# Mutating a nanobody against a Thermoprotei protein

The target is a Nitrosopumilus output domain-containing protein from Thermoprotei: MSRSASLVKRKLEVIYEKFINLQGADFERVLQFHMSLRNIKNVKEVFVKEPLKFKEAFIDIFGEAAWYIMLDVLKNICRKAGIEEKMLEELFGLNRNEKEGDILQNI

The starting binder is a nanobody (VHH): QVQLQESGGGLVQAGGSLRLSCAASGSISSINFMGWYRQAPGKQRELLASIPRFGNTEYADSVKDRFTISRDNAKNTVYLQINSLKPEDTAVYYCNSLVFALHRGLRTYWGQGTQVTVSS

A model of the two together, with the target as the first chain:
């Protein structure tokens, strides 16, 4: 079973657009300001093309707890759009909330 | 809901200092990230300093050696100490908060701003 890279990119574009529509342009502007300090000129482009790089930068700016809250929002977007949530776990290399050691340390 | 109120601005001579304050109220326990921005007339709003709940404080290169961000959790207040002020530091200074809440997502809040005017 193969997945087209362009299909995955289109799904990530949809997810990103819906995320910004929910959070507002002010959030995207703040996010872009901080990403620019890390030489990321286009936040949407990094999210779509380099999701692990986006995750790393996001955690560096806001912390790991904030990332899991963002992930919760992204998963909800996937559910509403009929996009498989497991794609997010694959692309972002996520530690699941069920990993006891990591969870206990962050609570 | 989070409300942000900046204070501490004013008129100051070049070379002087000010301490800006940002008092947060409302659902304060959900505040994870605070930052200071400024906007000079005809310019875009620019980041000056940030203080996350986790991770490191950050500064724009243009102010790194003159500005210091700090917070007092007991007062729910974030400060920006601005030293060695120059006329080009004249701007409205804004406090910003990103609030991350489980099941409620992310929310962005801005204060009304406080004017800093540096006379030459």
């Amino acid at each position: 079973m193969s997945r087209s890279a362009s299909l995955v990119k289109r799904k990530l574009e949809v997810i990103y657009e819906k995320f910004i529509n929910l959070q507002g342009a002010d959030f995207e502007r703040v996010l872009q300001f901080h990403m620019s300090l890390r030489n990321i000129k286009n936040v949407k482009e990094v999210f779509v093309k380099e999701p692990l790089k986006f995750k790393e930068a996001f955690i560096d700016i806001f912390g790991e707890a904030a990332w899991y809250i963002m992930l919760d929002v992204l998963k909800n977007i996937c559910r509403k759009a009929g996009i498989e949530e497991k794609m997010l776990e694959e692309l972002f290399g996520l530690n699941r909330n069920e990993k006891e050691g990591d969870i206990l340390q962050n609570i | 809901q989070v409300q942000l109120q900046e204070s501490g601005g004013g008129l100051v001579q070049a070379g002087g200092s000010l301490r800006l304050s940002c008092a947060a109220s409302g659902s304060i326990s959900s505040i994870n990230f605070m930052g200071w921005y400024r906007q000079a007339p005809g310019k875009q709003r620019e980041l000056l300093a940030s203080i996350p709940r986790f991770g490191n404080t950050e500064y724009a290169d243009s102010v790194k050696d003159r500005f210091t961000i700090s917070r007092d959790n007991a007062k729910n207040t974030v400060y920006l100490q601005i030293n060695s002020l120059k006329p080009e530091d004249t701007a409205v200074y804004y406090c910003n908060s990103l609030v991350f809440a489980l099941h409620r997502g992310l929310r962005t809040y801005w204060g009304q701003g406080t004017q800093v005017t540096v006379s030459s």

The site is mostly helical. It combines hydrophobic target residues, including F19, F27, V30, F33, I61, F62 and I69, with polar ones such as Q23, D26, H34 and R38. The nanobody meets it with all three CDRs and part of its framework. Numbering is sequential along each chain and follows no antibody scheme.

All structures and binding effects here are computed, and none has been tested by experiment. Each mutant is made from, and compared with, the working design, meaning the best so far.

## 1. Y59→F/L106→F

Y59→F/L106→F is predicted to be advantageous. In CDR3, L106 lies against target F19, Q23, F27 and M70, with a backbone hydrogen bond to Q23. Phenylalanine keeps all of these and also reaches target F58, A66 and I69. CDR2 position 59 has no steady target contact before or after. Better filling of a hydrophobic pocket is the likely explanation, although neither mutation is tested alone. Both enter the working design.

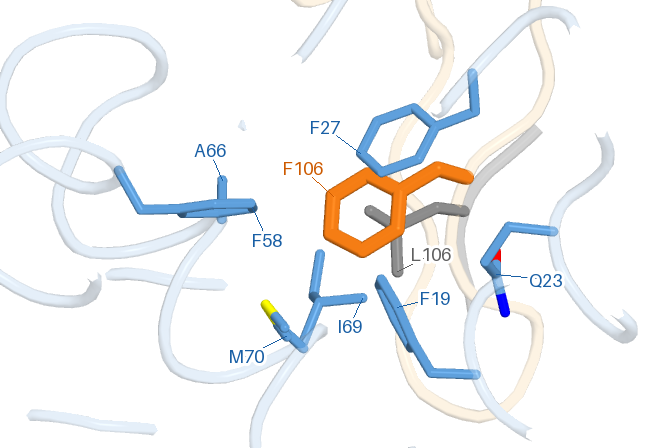
L106→F, with the old side chain in gray, the new one in orange, and target F19, Q23, F27, F58, A66, I69 and M70 in blue. The close-ups each come from a single predicted structure, whose polar contacts are dashed; the text follows the consensus of the predictions, so the two can differ.

## 2. R53→H/L98→F

The pair R53→H/L98→F is predicted to be damaging and is dropped. Histidine in CDR2 loses the arginine's contact with target I107. At CDR3 position 98, phenylalanine stays against target F27 but trades F62 for V30. In the framework, W110 gains a hydrogen bond to target D26, while Y37 leaves target F33. Either mutation could be responsible.

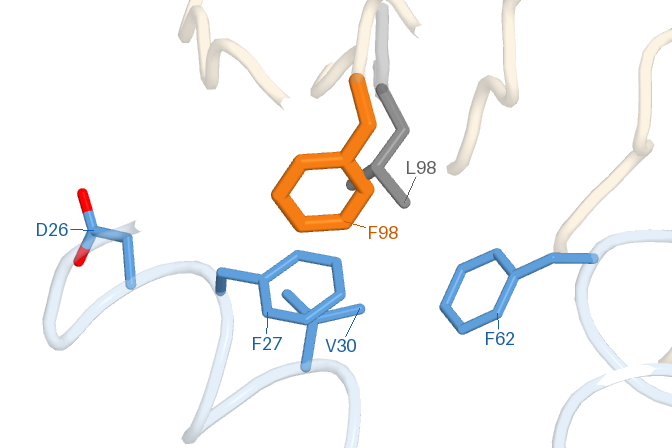
L98→F beside target D26, F27, V30 and F62.

## 3. E58→I

In CDR2, E58→I is predicted to be advantageous. The glutamate forms a salt bridge with target R38 but also sits near the negative charge of target D60. Isoleucine instead rests against target H34 and I61, and binder S50 gains a hydrogen bond to H34. Relief of repulsion and the new packing plausibly outweigh the lost salt bridge. The mutation is carried forward.

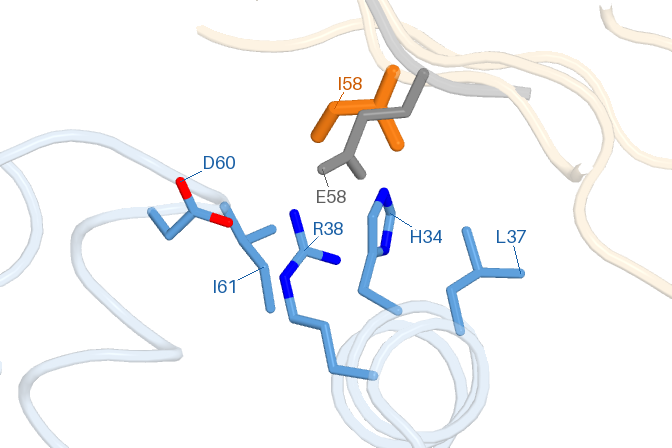
E58→I with target H34, L37, R38, D60 and I61.

## 4. L98→Q

The prediction for L98→Q is severely damaging. Leucine sits against the rings of target F27 and F62, whereas glutamine only grazes target V30. Binder F100 picks up F62, but binder I58 loses target H34 and I61. A polar amide probably pays to shed water in this greasy patch and gets little back. Leucine stays.

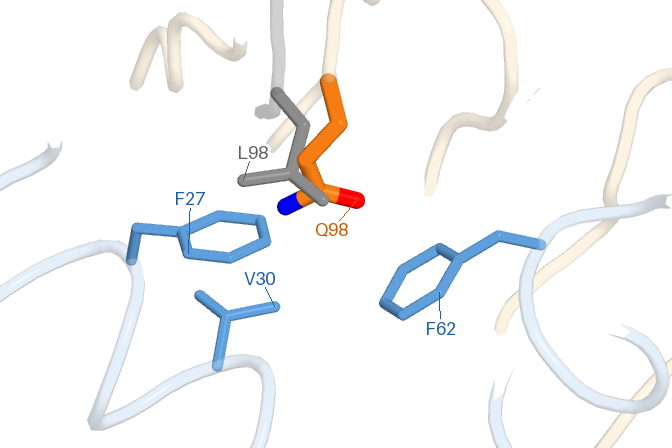
L98→Q near target F27, V30 and F62.

## 5. F33→W/I58→L

Together, F33→W/I58→L are predicted to be damaging. In CDR1, F33 contacts target H34, I61 and F62. Tryptophan keeps H34 and F62, adds target V30, and replaces the I61 packing with a hydrogen bond to that residue's backbone. Leucine at binder position 58 lies against target D60 instead of H34 and I61, seemingly a poorer match for a nonpolar side chain. This mutant cannot separate the two effects, and neither mutation is kept.

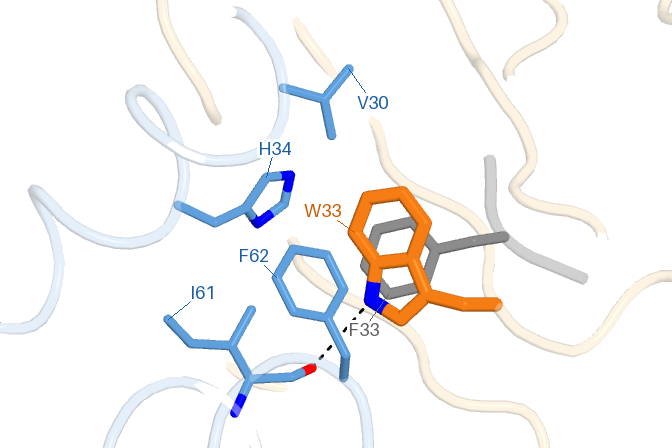
F33→W with target V30, H34, I61 and F62.

## 6. L98→R

L98→R is predicted to be strongly damaging. Arginine gives up target F27 and F62 for a salt bridge with target D26, and the nanobody shifts on the site. Binder F33 moves from target H34 and I61 to V30, while binder Y37 exchanges target F33 for a hydrogen bond to D26. The new polar contacts apparently cannot replace the hydrophobic fit, so the working design is unchanged.

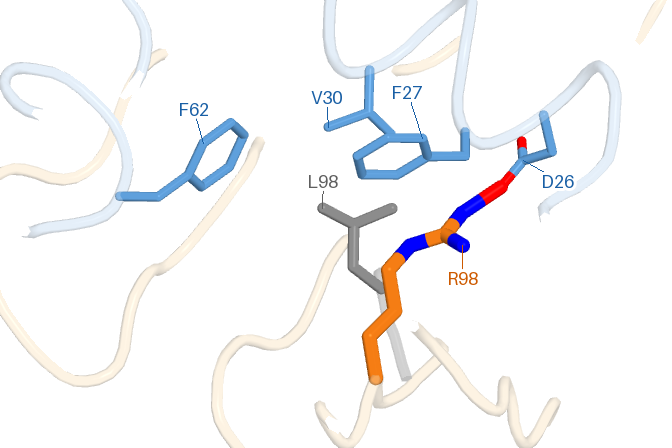
L98→R among target D26, F27, V30 and F62.

## 7. F33→W

On its own, F33→W is predicted to be damaging. The larger ring retains target F62 and reaches V30 but loses H34 and I61. Binder L47 also parts from target L37, and binder I58 from target I61. Tryptophan may be too bulky to sit as phenylalanine does, which would also fit mutant 5. Phenylalanine is retained.

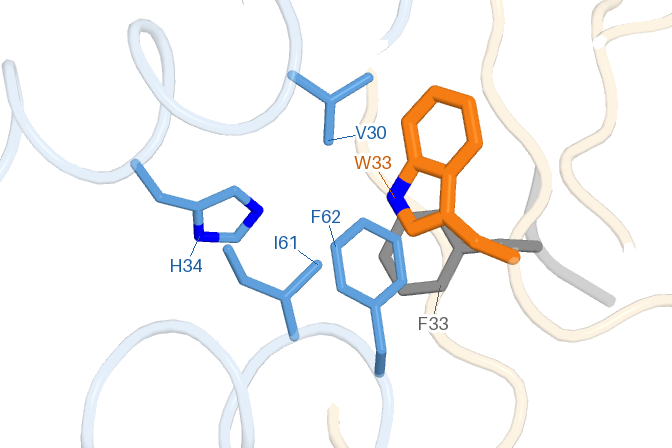
F33→W alongside target V30, H34, I61 and F62.

## 8. T108→N

The CDR3 mutation T108→N is predicted to be damaging and is set aside. Threonine rests against target D26, while asparagine only brushes D26, F27 and V30. Binder I58 loses target H34 too. Both side chains are polar, so threonine's compact, branched shape may be what suits this spot.

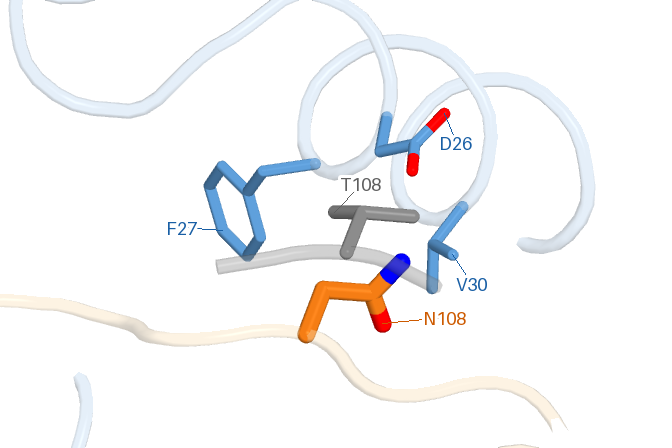
T108→N near target D26, F27 and V30.

## 9. G105→N

G105→N, also in CDR3, is predicted to be highly damaging. Glycine lightly touches target Q23, I69 and V73, and asparagine keeps only the faint Q23 contact. Binder L102 loses target D72 and binder F33 loses target I61, although binder N32 gains a hydrogen bond to the backbone of target F62. The direct contacts hardly explain so large an effect. Glycine, which stays, may allow a loop conformation that seats the neighboring binder F106.

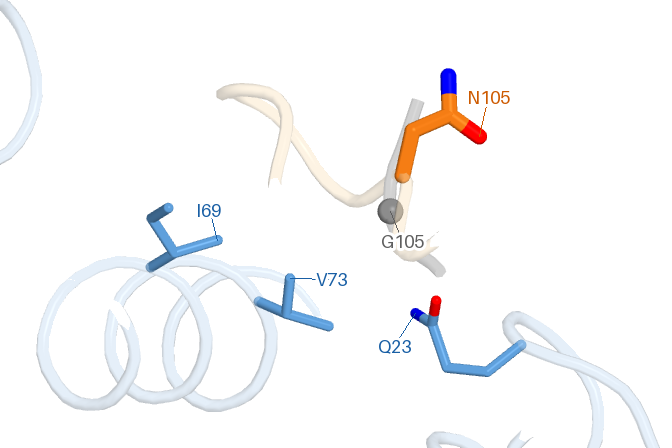
G105→N with target Q23, I69 and V73.

## 10. F106→M

With F106→M, the predicted effect is damaging. Methionine contacts target F19, Q23, F27 and M70 and keeps the backbone hydrogen bond to Q23, much as the original leucine does. It misses target F58, A66 and I69. New contacts from binder I31 to target A65 and I107 do not compensate. The result supports the idea that the ring fills the pocket better, and phenylalanine remains.

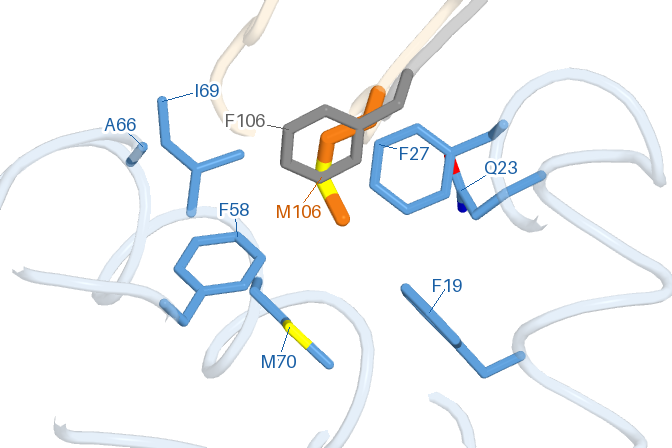
F106→M amid target F19, Q23, F27, F58, A66, I69 and M70.

## 11. A101→V

A101→V is predicted to be advantageous and joins the working design. Either side chain only skims target I69, so the direct contact does not explain the gain. Nearby in CDR3, L102 moves from target D72 to Y68, and the R104 backbone forms a hydrogen bond to target Q23. Framework W110 gains target F33, while binder S50 loses its hydrogen bond to target H34 and binder I58 its packing there. The branched valine may favor a slightly different loop shape.

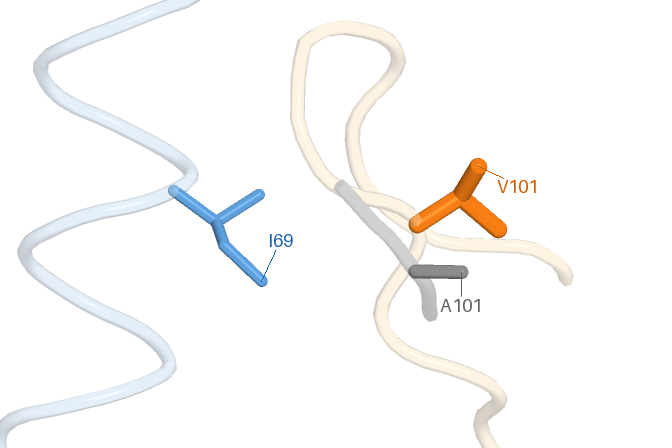
A101→V next to target I69.

## 12. F100→T/H103→G

The CDR3 pair F100→T/H103→G is predicted to be severely damaging. Binder F100 covers target A66 and I69, of which threonine reaches only I69. Binder H103 hydrogen-bonds to target D72 through both backbone and side chain, whereas glycine merely grazes target N76. Lost packing, lost hydrogen bonds and a looser loop could all contribute. Both mutations are discarded.

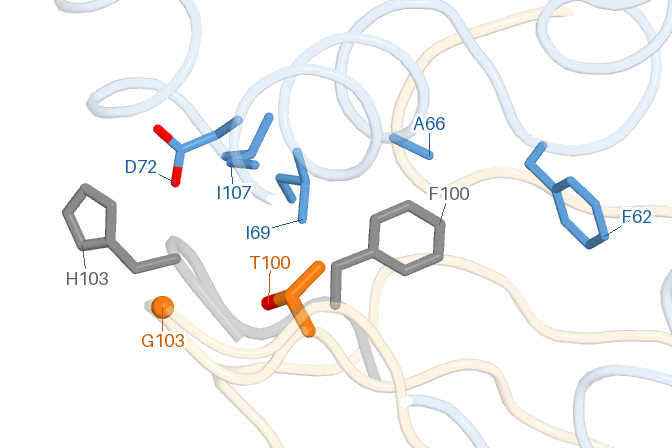
F100→T/H103→G with target F62, A66, I69, D72 and I107.

## 13. F106→S

Modeling predicts F106→S to be strongly damaging. Serine keeps the backbone hydrogen bond to target Q23 and adds one from its side chain, but among the target's hydrophobic pocket residues it retains only F27. Binder R104 loses its bond to Q23, and framework R45 and W110 leave target F33. An extra hydrogen bond seems a poor exchange for a filled pocket, and serine is not adopted.

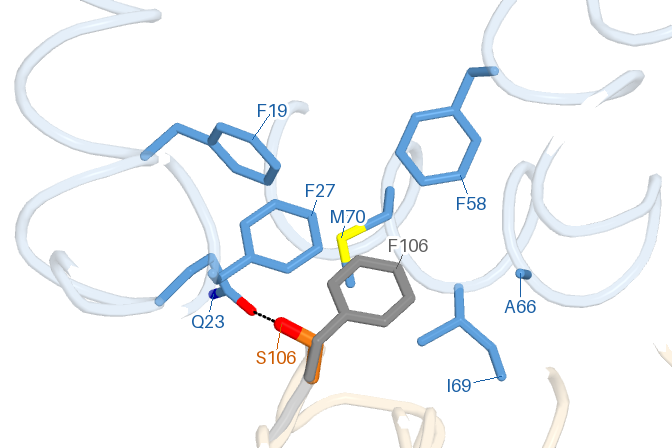
F106→S amid target F19, Q23, F27, F58, A66, I69 and M70.

## 14. S50→T

In CDR2, S50→T is predicted to be damaging. Threonine presses against target H34, which serine scarcely reaches. Binder W110 gains target D26 and V30, while binder L102 loses target Y68. These contacts give no clear reason for the result, showing that closer contact need not improve a prediction. Serine stays.

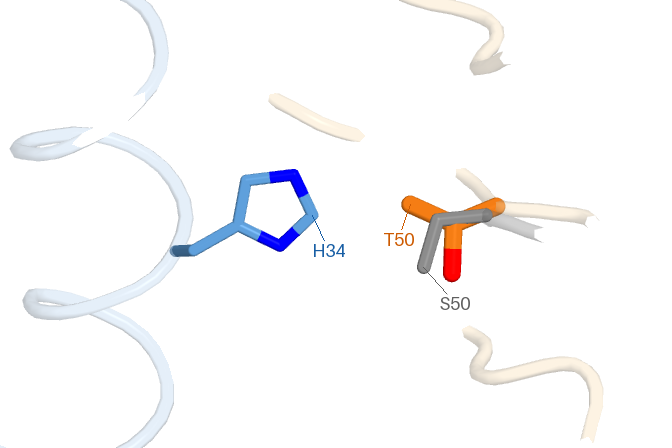
S50→T beside target H34.

## 15. F100→M

F100→M is predicted to be damaging and is not kept. Methionine holds on to target A66 and I69 and extends to A65 and I107. Elsewhere, despite some gains, binder F33 loses target I61, binder R45 loses target F33, and binder L98 loses target V30. The rigid ring may support the wider interface better than a flexible chain. The same losses appear in mutant 12, which also lacks the ring.

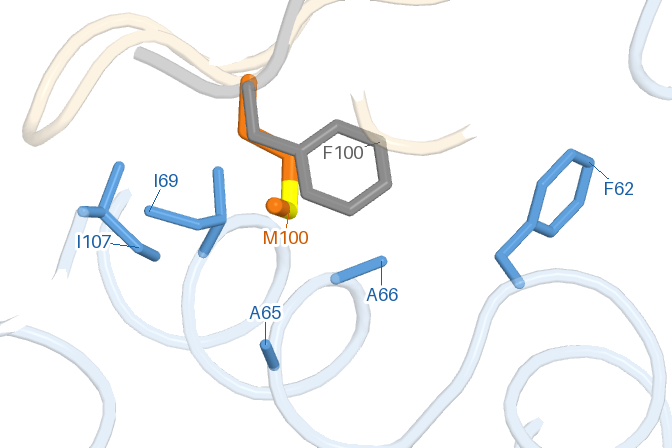
F100→M with target F62, A65, A66, I69 and I107.

## 16. F106→Y/T108→N

For F106→Y/T108→N, the predicted effect is highly damaging. Tyrosine hydrogen-bonds to the backbone of target A66 and M70 but loses packing against target F58 and A66. Asparagine again loosens the contact with target D26. Since T108→N alone costs less in an earlier working design, the pocket may also accommodate a hydroxyl poorly, though tyrosine is not tested separately. Neither is carried forward.

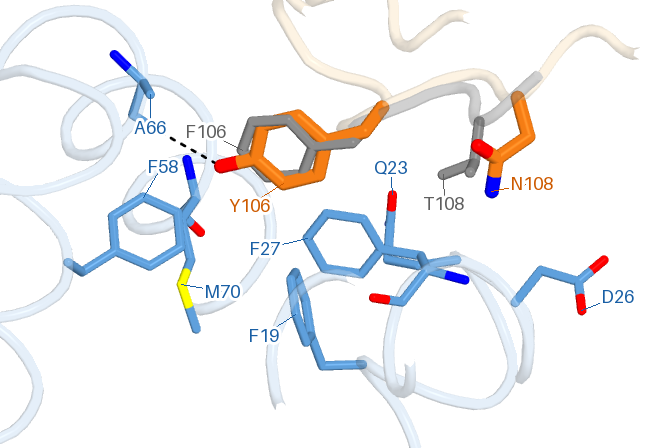
F106→Y/T108→N with target F19, Q23, D26, F27, F58, A66 and M70.

## 17. F54→L

The CDR2 mutation F54→L is predicted to be tolerated, leaving the design about level. Both side chains lie against target N106, so this contact appears not to need a ring. Binder S50 and I58 regain their interactions with target H34, while binder W110 loses target F33. With no clear gain, the working design keeps phenylalanine.

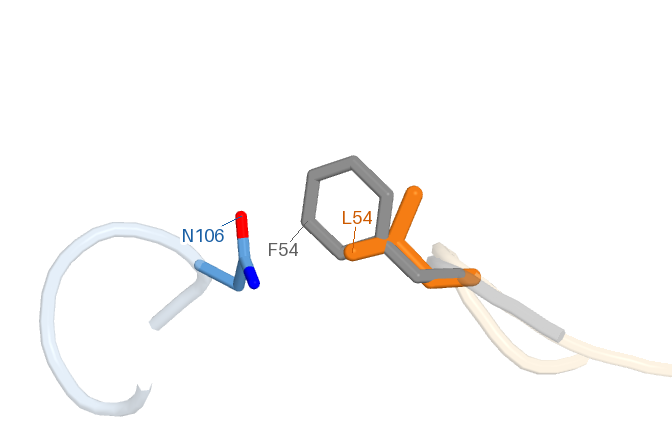
F54→L next to target N106.

## 18. L98→W/V101→Y

L98→W/V101→Y is predicted to be severely damaging and is rejected. Tryptophan keeps leucine's contacts with target F27, V30 and F62 and adds L31. Tyrosine, like valine, only brushes target I69. Hydrogen bonds form elsewhere to target H34 and D26, but binder L102 leaves target Y68 and binder R104 loses its bond to target Q23, both interactions that arrive with A101→V. The added bulk may distort CDR3, though neither mutation can be singled out.

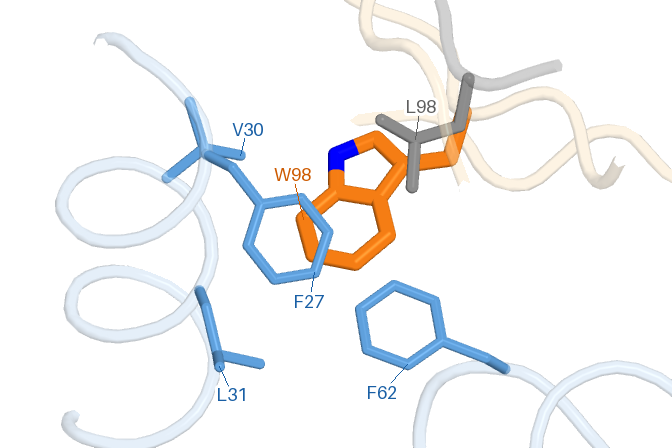
L98→W among target F27, V30, L31 and F62.

## The final design and what the target favors

The best design is mutant 11, which carries E58→I/Y59→F/A101→V/L106→F. It is predicted to be far better than the start, with a confidently modeled interface.

Its sequence is: QVQLQESGGGLVQAGGSLRLSCAASGSISSINFMGWYRQAPGKQRELLASIPRFGNTIFADSVKDRFTISRDNAKNTVYLQINSLKPEDTAVYYCNSLVFVLHRGFRTYWGQGTQVTVSS

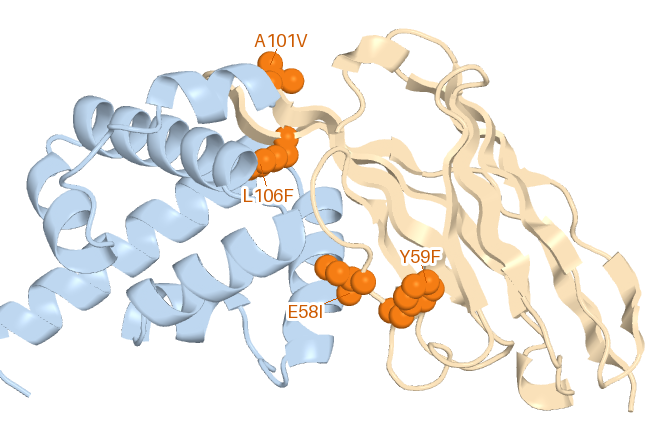
The whole final complex, with the target in pale blue, the binder in pale orange, and side chains that differ from the start as orange spheres.

The predictions favor a hydrophobic interface with closely matched side-chain sizes. In CDR3, phenylalanine at 106 suits the pocket of target F19, F27, F58, A66, I69 and M70. Leucine at 98 fits target F27, V30 and F62, and phenylalanine at 100 covers target A66 and I69. The loop also does best with V101, G105 and T108, and forms hydrogen bonds to target Q23 and D72.

Outside CDR3, the predictions prefer binder F33 against target H34, I61 and F62, a small serine at binder position 50, and isoleucine over glutamate at binder position 58, near target D60 and I61. Framework Y37, R45, L47 and W110 gather around target F33. Binder position 54 accepts leucine as well as phenylalanine.

The predictions argue against polar or charged side chains at binder position 98, removing the ring at 100 or 106, enlarging it at 33, and replacing glycine 105 with asparagine. At 98 and 106, a new salt bridge or hydrogen bond is not expected to repay lost hydrophobic packing.